# Nanobody variants against a DauR-like HTH domain protein

The target is the transcriptional regulator DauR-like HTH domain-containing protein from Dermacoccaceae: MSESSSRLEDALSELLERVGGVVVSDPQPDDVPITFDGSTIHVRVPAAEHDLSDGLSRLIQSVETELGAPLSSLPRAQKQHAVRLLEERGAFEMRRSAETVAEAMNLSRFTIYNYLNRMRESS

The starting binder is a nanobody, numbered sequentially along its chain: EVQLVESGGGLVQPGGSLRLSCTTSTSISSFEGMGWYRQAPGKQRELVASIAKTGMLDYADSMKGRFTISRDNARNTVFLEMNNLTTEDTAVYYCNAARLLRENVPDFYWGQGTQVTVSS

The predicted pose of the binder on its target:
Amino acid sequence: MSESSSRLEDALSELLERVGGVVVSDPQPDDVPITFDGSTIHVRVPAAEHDLSDGLSRLIQSVETELGAPLSSLPRAQKQHAVRLLEERGAFEMRRSAETVAEAMNLSRFTIYNYLNRMRESS
Amino acid sequence: EVQLVESGGGLVQPGGSLRLSCTTSTSISSFEGMGWYRQAPGKQRELVASIAKTGMLDYADSMKGRFTISRDNARNTVFLEMNNLTTEDTAVYYCNAARLLRENVPDFYWGQGTQVTVSS
């Protein structure tokens, strides 16, 4: 591994981590070549169209880990708390998030909207 | 121009019952749901009961078994039957409804509130 390739990998490391990309040594046709200052690396990035809701799924999982149970199994008071955590973490800025969270909690969208409305009115 | 009009509040003795009504100027089927909230002096507004468009019911834990929400779609009315009332139930009761303006953006409508006072 040349010094220039290693510097390029280091410079990109935080970006690759955030997008789920990895540097590969055996390139495939769909891998992304990145060339800078005469050095080239190939990056494999998970298919973008796989999911615009991957961020939402990770947020849901993080709340489930923090609370120690699947959202559907939480007591009602903890379900309301989970909605607060999700709101604080930006979950409801994503498309279809109210439907997805309602399904994960076994609640109606109306209940989710009511929890959100209470939090947004006056906190 | 959605309007929600509450009625049925008043003064009642402990152990008594009241039936609140909330009539809307538009079809109930246009809402994601309707519900009842209450606010006692010095406390935050809290859910009492709600009924979603799908018919799914939600009650605050402290109201289970004493309060019943129901609806009459033909009359555009939602009811709250309150039984075995105590002084802790004294509050202003508000009807609410939500309609989507767009995805994840509900618009909420509130009634003016009706006072329920439980006192001997």

All structures and outcomes here are computed predictions, and none comes from an experiment.

1. For E32G/S50I/D58E, predicted binding deteriorates. In the starting binder, Glu32 (CDR1) forms a salt bridge with target Arg109, and Asp58 (CDR2) forms one with target Arg76. Binder Glu32 and Ser50 both rest against target Phe110. The variant cannot be placed reliably, so its contacts are unknown. Glycine necessarily gives up the charge at position 32, but the three effects cannot be separated.

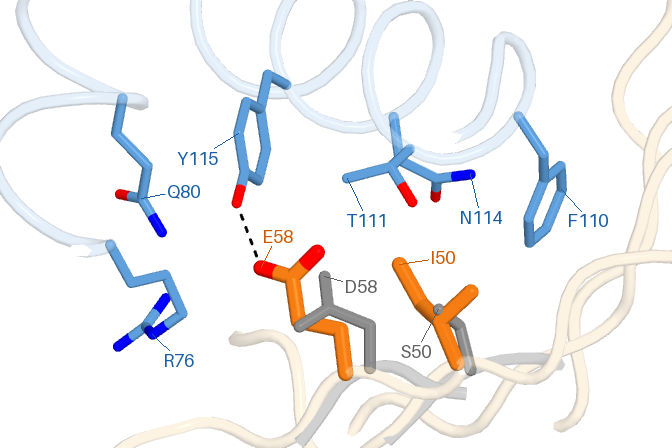
D58E and S50I near target Arg76, Phe110, Thr111 and Tyr115, with old side chains gray, new ones orange and target residues blue. Here and below, any dashes link polar atoms that lie close in one sampled model; the description keeps to bonds found in a majority of the models.

2. G33D loosens the binder's predicted hold relative to the running best. Gly33 in CDR1 only grazes target Phe110, and the variant has no dependable modelled position. A carboxylate beside this aromatic ring may be both crowded and poorly solvated.

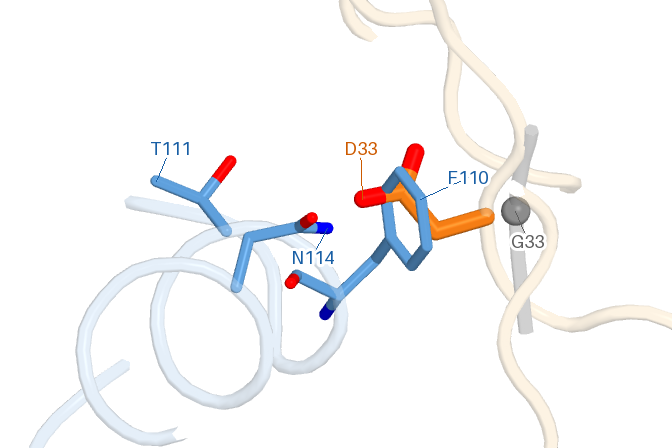
G33D laid onto the earlier pose, with target Phe110, Thr111 and Asn114.

3. Calculations indicate that S50L/Y59I/F108M strongly favors complex formation. Binder Ser50 touched only target Phe110, whereas Leu50 also reaches Thr111 and Asn114, plausibly filling space against that helix. Binder Ile59, like the tyrosine before it, merely brushes target Arg76. In CDR3, Met108 keeps the phenylalanine's contact with target Asn117 but not those with Tyr113 and Asn114. Framework Tyr37 and Leu47 gain contact with target Arg118, while binder Lys53 comes near the like-charged target Arg109. All three changes enter the running best.

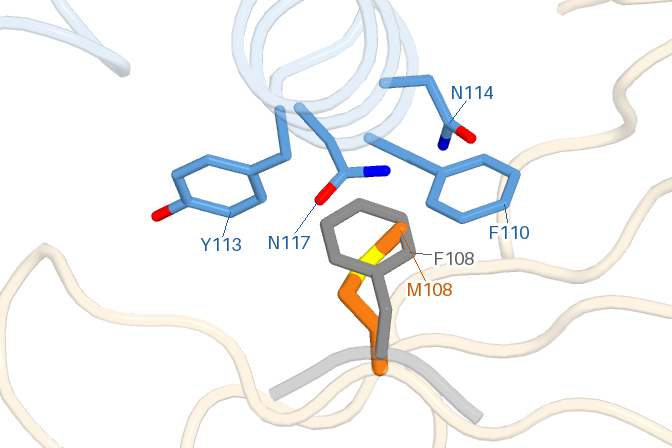
F108M with target Phe110, Tyr113, Asn114 and Asn117.

4. The G33R/A98Y variant is predicted to be a much worse binder than the running best. Binder Gly33 and Ala98 (CDR3) are small residues bordering target Phe110. Two bulky replacements may leave no room for the ring, although the model finds no reliable arrangement in which to check this.

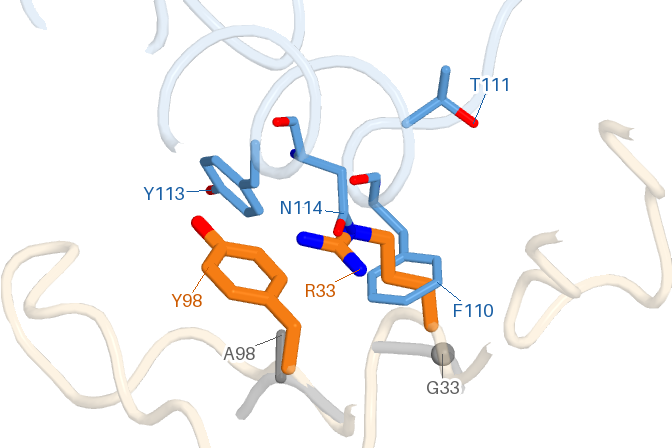
A98Y and G33R laid onto the earlier pose, with target Phe110, Thr111, Tyr113 and Asn114.

5. With E32S/G35S/A98P, predicted binding deteriorates sharply. All three binder positions adjoin target Phe110, Gly35 only marginally, and the complex is again too uncertain to read. Serine cannot reproduce the salt bridge from Glu32 to target Arg109, and proline may distort the base of CDR3. No single change can be blamed.

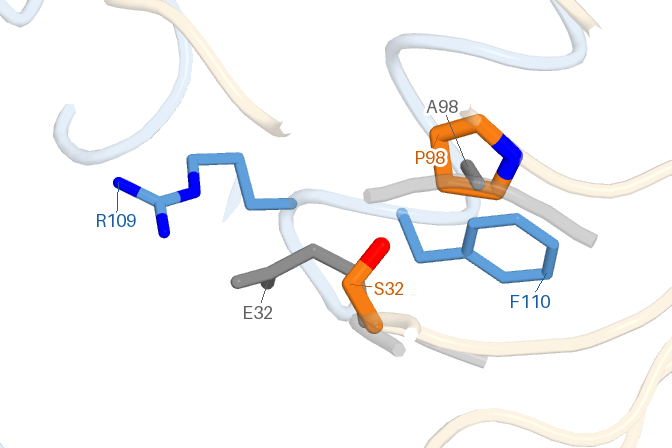
E32S and A98P with target Arg109 and Phe110.

6. D107E tightens the predicted hold on the target. Neither acid at this CDR3 position makes a lasting target contact. Nearby, binder Asn104 gains a hydrogen bond to the backbone of target Ala98, and binder Met108 now meets target Asn114. The benefit may therefore be indirect, through the way the loop settles. Glu107 is carried forward.

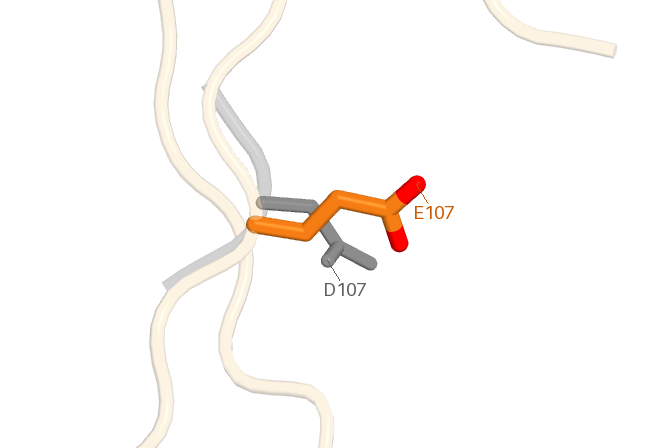
D107E, with no target residue close enough to be drawn.

7. Calculations indicate that I51L/P106M disfavors complex formation. Binder residue 51 stays at the fringe of target Phe110. Met106 keeps the proline's contact with target Tyr113 and adds Arg109, and binder Asn104 gains hydrogen bonds to Tyr113. However, binder Glu32, Leu47 and Leu100 lose their packing against target Phe110, Tyr115 and Tyr113, respectively. Removing the proline may reshape CDR3 at the expense of existing contacts. The running best is unchanged.

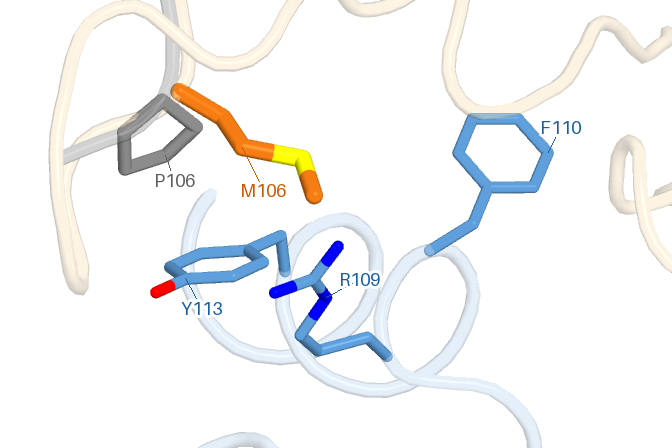
P106M with target Arg109, Phe110 and Tyr113.

8. The L50S/D58Q variant is modelled as a far worse binder than the running best. Binder Ser50 retains only target Phe110. Binder Asp58 had paired with target Arg76, lain against Thr111 and Tyr115, and hydrogen bonded to Tyr115. Neutral Gln58 instead touches target Leu107 and hydrogen bonds to Ser108 and Thr111. Framework Tyr37 and Leu47 also part from target Arg118 and Tyr115, respectively. The new hydrogen bonds apparently cannot repay the lost charge pair and packing.

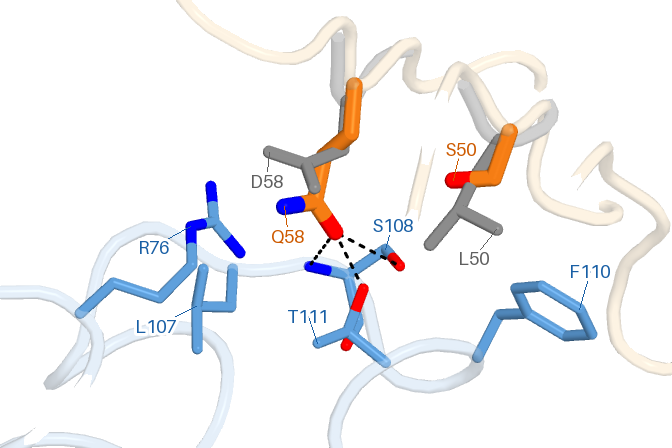
D58Q and L50S, with the old binder laid onto the new pose, near target Arg76, Ser108, Phe110 and Thr111.

9. For L50N/N104Q, predicted binding declines. Binder Asn50 stays against target Phe110 and hydrogen bonds to Thr111, but lacks leucine's broader packing. Binder Gln104 keeps the asparagine's bonds to target Ser97 and the backbone of Met94 and Ala98, and adds backbone bonds at Arg96 and Ser97. Binder Tyr37, Leu47 and Ala52 lose contact with target Arg118, Tyr115 and Phe110, respectively. A richer hydrogen bond network is thus not enough here, though glutamine itself may be harmless.

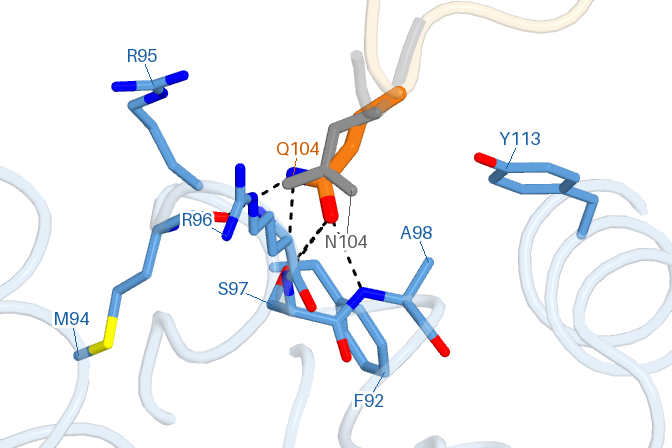
N104Q with target Met94, Arg96, Ser97 and Ala98.

10. L50T leaves the predicted hold looser than that of the running best. Binder Thr50 touches target Phe110 and trades packing against Thr111 and Asn114 for a hydrogen bond to Thr111. Binder Leu47 picks up target Arg76 and Asn114, but binder Ala52 leaves target Phe110 and Asp58 no longer rests against target Tyr115. This single change suggests that leucine's nonpolar bulk is worth more here than a hydrogen bond.

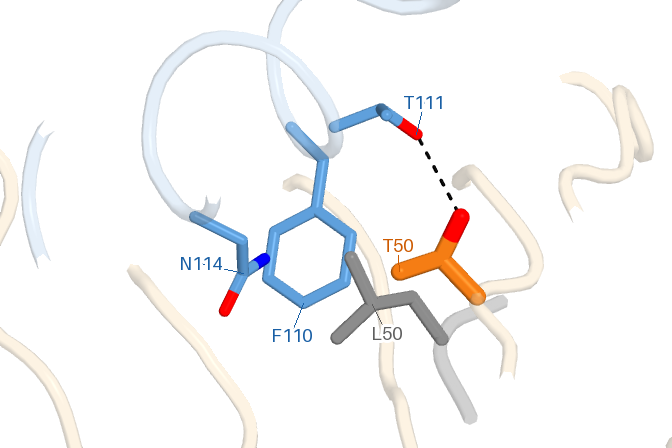
L50T with target Phe110, Thr111 and Asn114.

11. Calculations indicate that I59W strongly disfavors complex formation. Binder residue 59 hydrogen bonds to target Arg76 through its backbone with either side chain. Binder Asp61 gains a salt bridge to the same arginine, while Leu47 loses target Tyr115. These contacts do not explain so large a drop, though the bulky indole may disturb the neighboring framework.

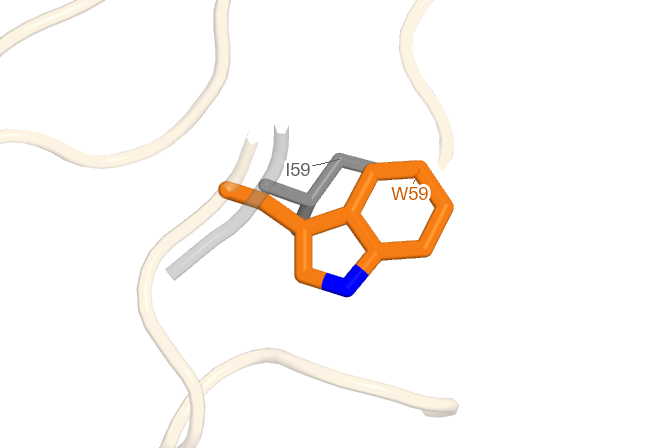
I59W, with no target residue close enough to be drawn.

12. The A52V/N104R variant is expected to bind much worse than the running best. Binder Ala52 lay against target Phe110, whereas the branched Val52 meets target Ser108 instead. Binder Arg104 abandons the hydrogen bonds to target Met94, Ser97 and Ala98. It makes a backbone bond to target Tyr113 but brings positive charge near Arg95. The salt bridge from binder Glu32 to target Arg109 also disappears. Both crowding and repulsion are plausible causes.

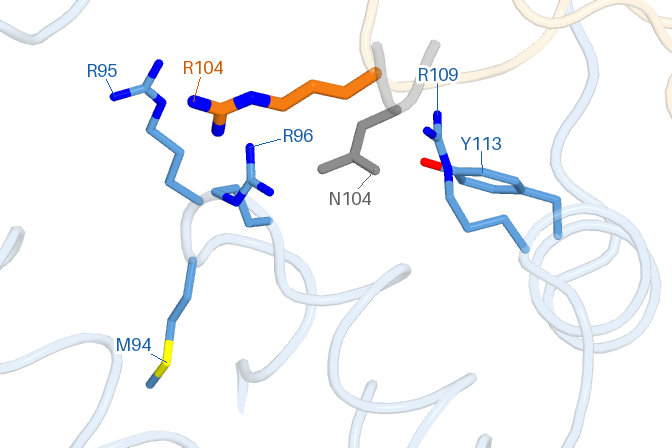
N104R, with the old binder laid onto the new pose, near target Met94, Arg95, Arg96 and Tyr113.

13. With L50M/D58E, predicted binding falls steeply. Binder Met50 touches the same target residues as leucine. Binder Glu58 keeps its charge but loses target Arg76 and Tyr115, and only hydrogen bonds to Thr111. Binder Asp61 pairs with Arg76 instead, while binder Tyr37, Leu47 and Ala52 lose packing. Aspartate's shorter reach seems to matter, although methionine may share in the loss.

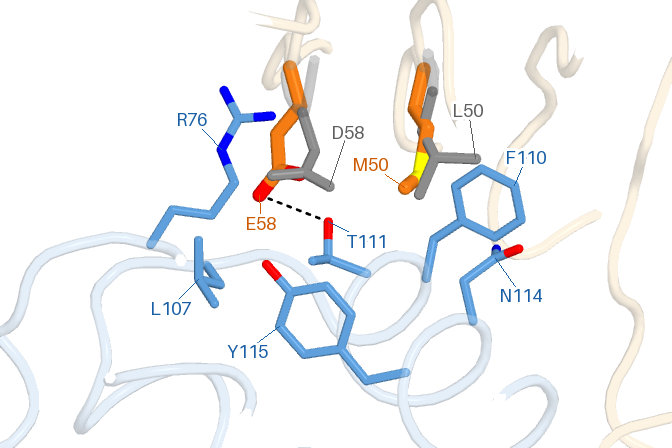
D58E and L50M with target Arg76, Phe110, Thr111, Asn114 and Tyr115.

14. F31L/E103D makes the predicted hold tighter. CDR1 residue 31 has no persistent target contact in either form. In CDR3, Asp103 keeps the glutamate's hydrogen bond to the backbone of target Arg96 but no longer packs against that residue. It rests against target Arg95 without the former salt bridge. Binder Asp61 gains contact with target Arg76, and Met108 loses target Asn114. The contacts offer no clear reason for the gain, and both changes join the running best.

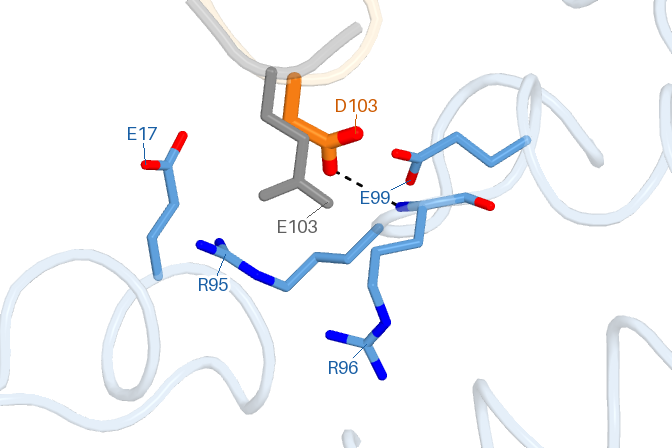
E103D, with the old binder laid onto the new pose, near target Arg95, Arg96 and Glu99.

15. Calculations indicate that D103V/N104F works against complex formation. Binder Val103 loses steady contact with the target, and Phe104 simply leans on target Arg96. Neither side chain can replace the hydrogen bonds to the target's Met94 to Ala98 stretch, whose backbone probably needs polar partners.

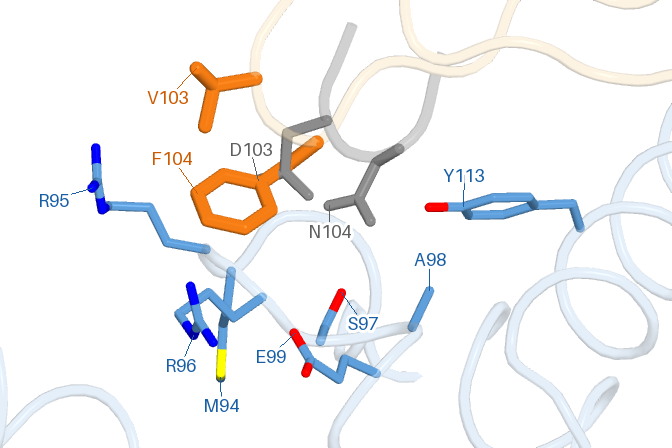
N104F and D103V with target Met94, Arg95, Arg96, Ser97 and Ala98.

16. The E32K variant is predicted to be a far worse binder than the running best. Binder Glu32 paired with target Arg109 and lay against Phe110 and Tyr113. Lys32 keeps the Phe110 contact but sets a positive charge beside the arginine. Binder Leu47 also loses target Tyr115 and Arg118, and Ala52 loses target Phe110. Turning attraction into repulsion likely unsettles the wider interface.

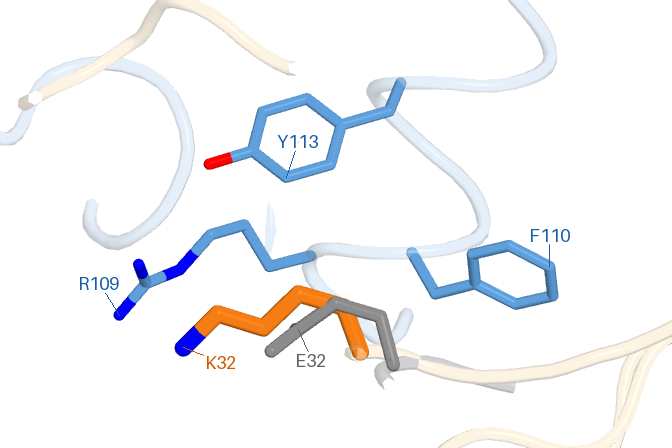
E32K with target Arg109, Phe110 and Tyr113.

17. For P106G, predicted binding deteriorates. Binder Pro106 sits against target Tyr113, which glycine scarcely reaches, and binder Asp103 loses contact with target Arg95. Together with the Met106 variant, this suggests that proline supplies loop rigidity as well as a packing surface.

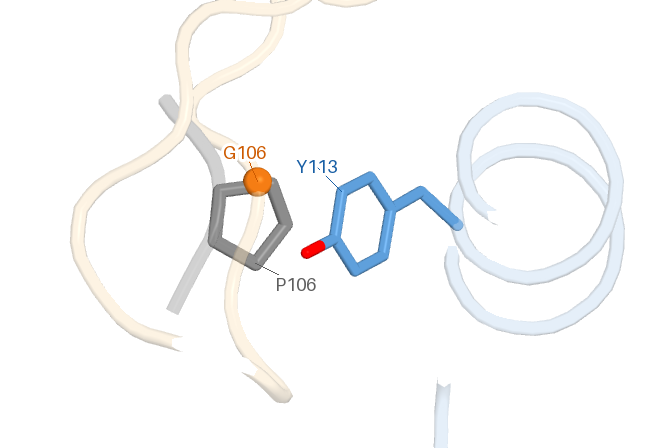
P106G with target Tyr113.

The best design overall is variant 14, which carries F31L/S50L/Y59I/E103D/D107E/F108M. It has a confidently modelled interface and is predicted to bind far better than the starting nanobody: EVQLVESGGGLVQPGGSLRLSCTTSTSISSLEGMGWYRQAPGKQRELVALIAKTGMLDIADSMKGRFTISRDNARNTVFLEMNNLTTEDTAVYYCNAARLLRDNVPEMYWGQGTQVTVSS

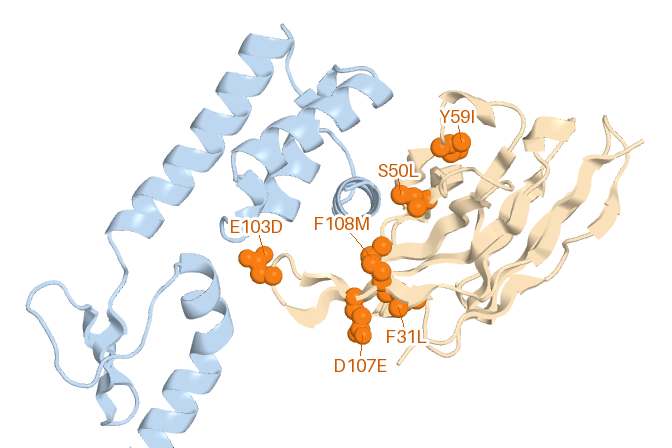
The final complex, with the target pale blue, the binder pale orange and side chains that differ from the start as orange spheres.

The predictions favor a binder that fits closely around the target helix running from Arg109 to Arg118. At target Phe110, they favor leucine at binder position 50, with small residues kept at 33, 35, 52 and 98. Binder Leu100 and Pro106 cover target Tyr113, Tyr37 and Asn96 hydrogen bond to target Asn114, and Leu47 meets target Tyr115 and Arg118. Acids are favored opposite the flanking arginines: binder Glu32 for target Arg109, and the short Asp58 for target Arg76. The target's Met94 to Ala98 stretch appears to suit polar side chains such as binder Asp103 and Asn104. Binder Glu107 helps without direct contact, while Leu31, Ile59 and Met108 are supported only in combination with other changes.

The predictions disfavor positive charge facing the target's arginines, added bulk or charge at the small positions around target Phe110, and smaller polar residues at binder position 50. They also count against tryptophan at 59, the loss of Pro106, and greasy side chains in place of the polar pair at 103 and 104.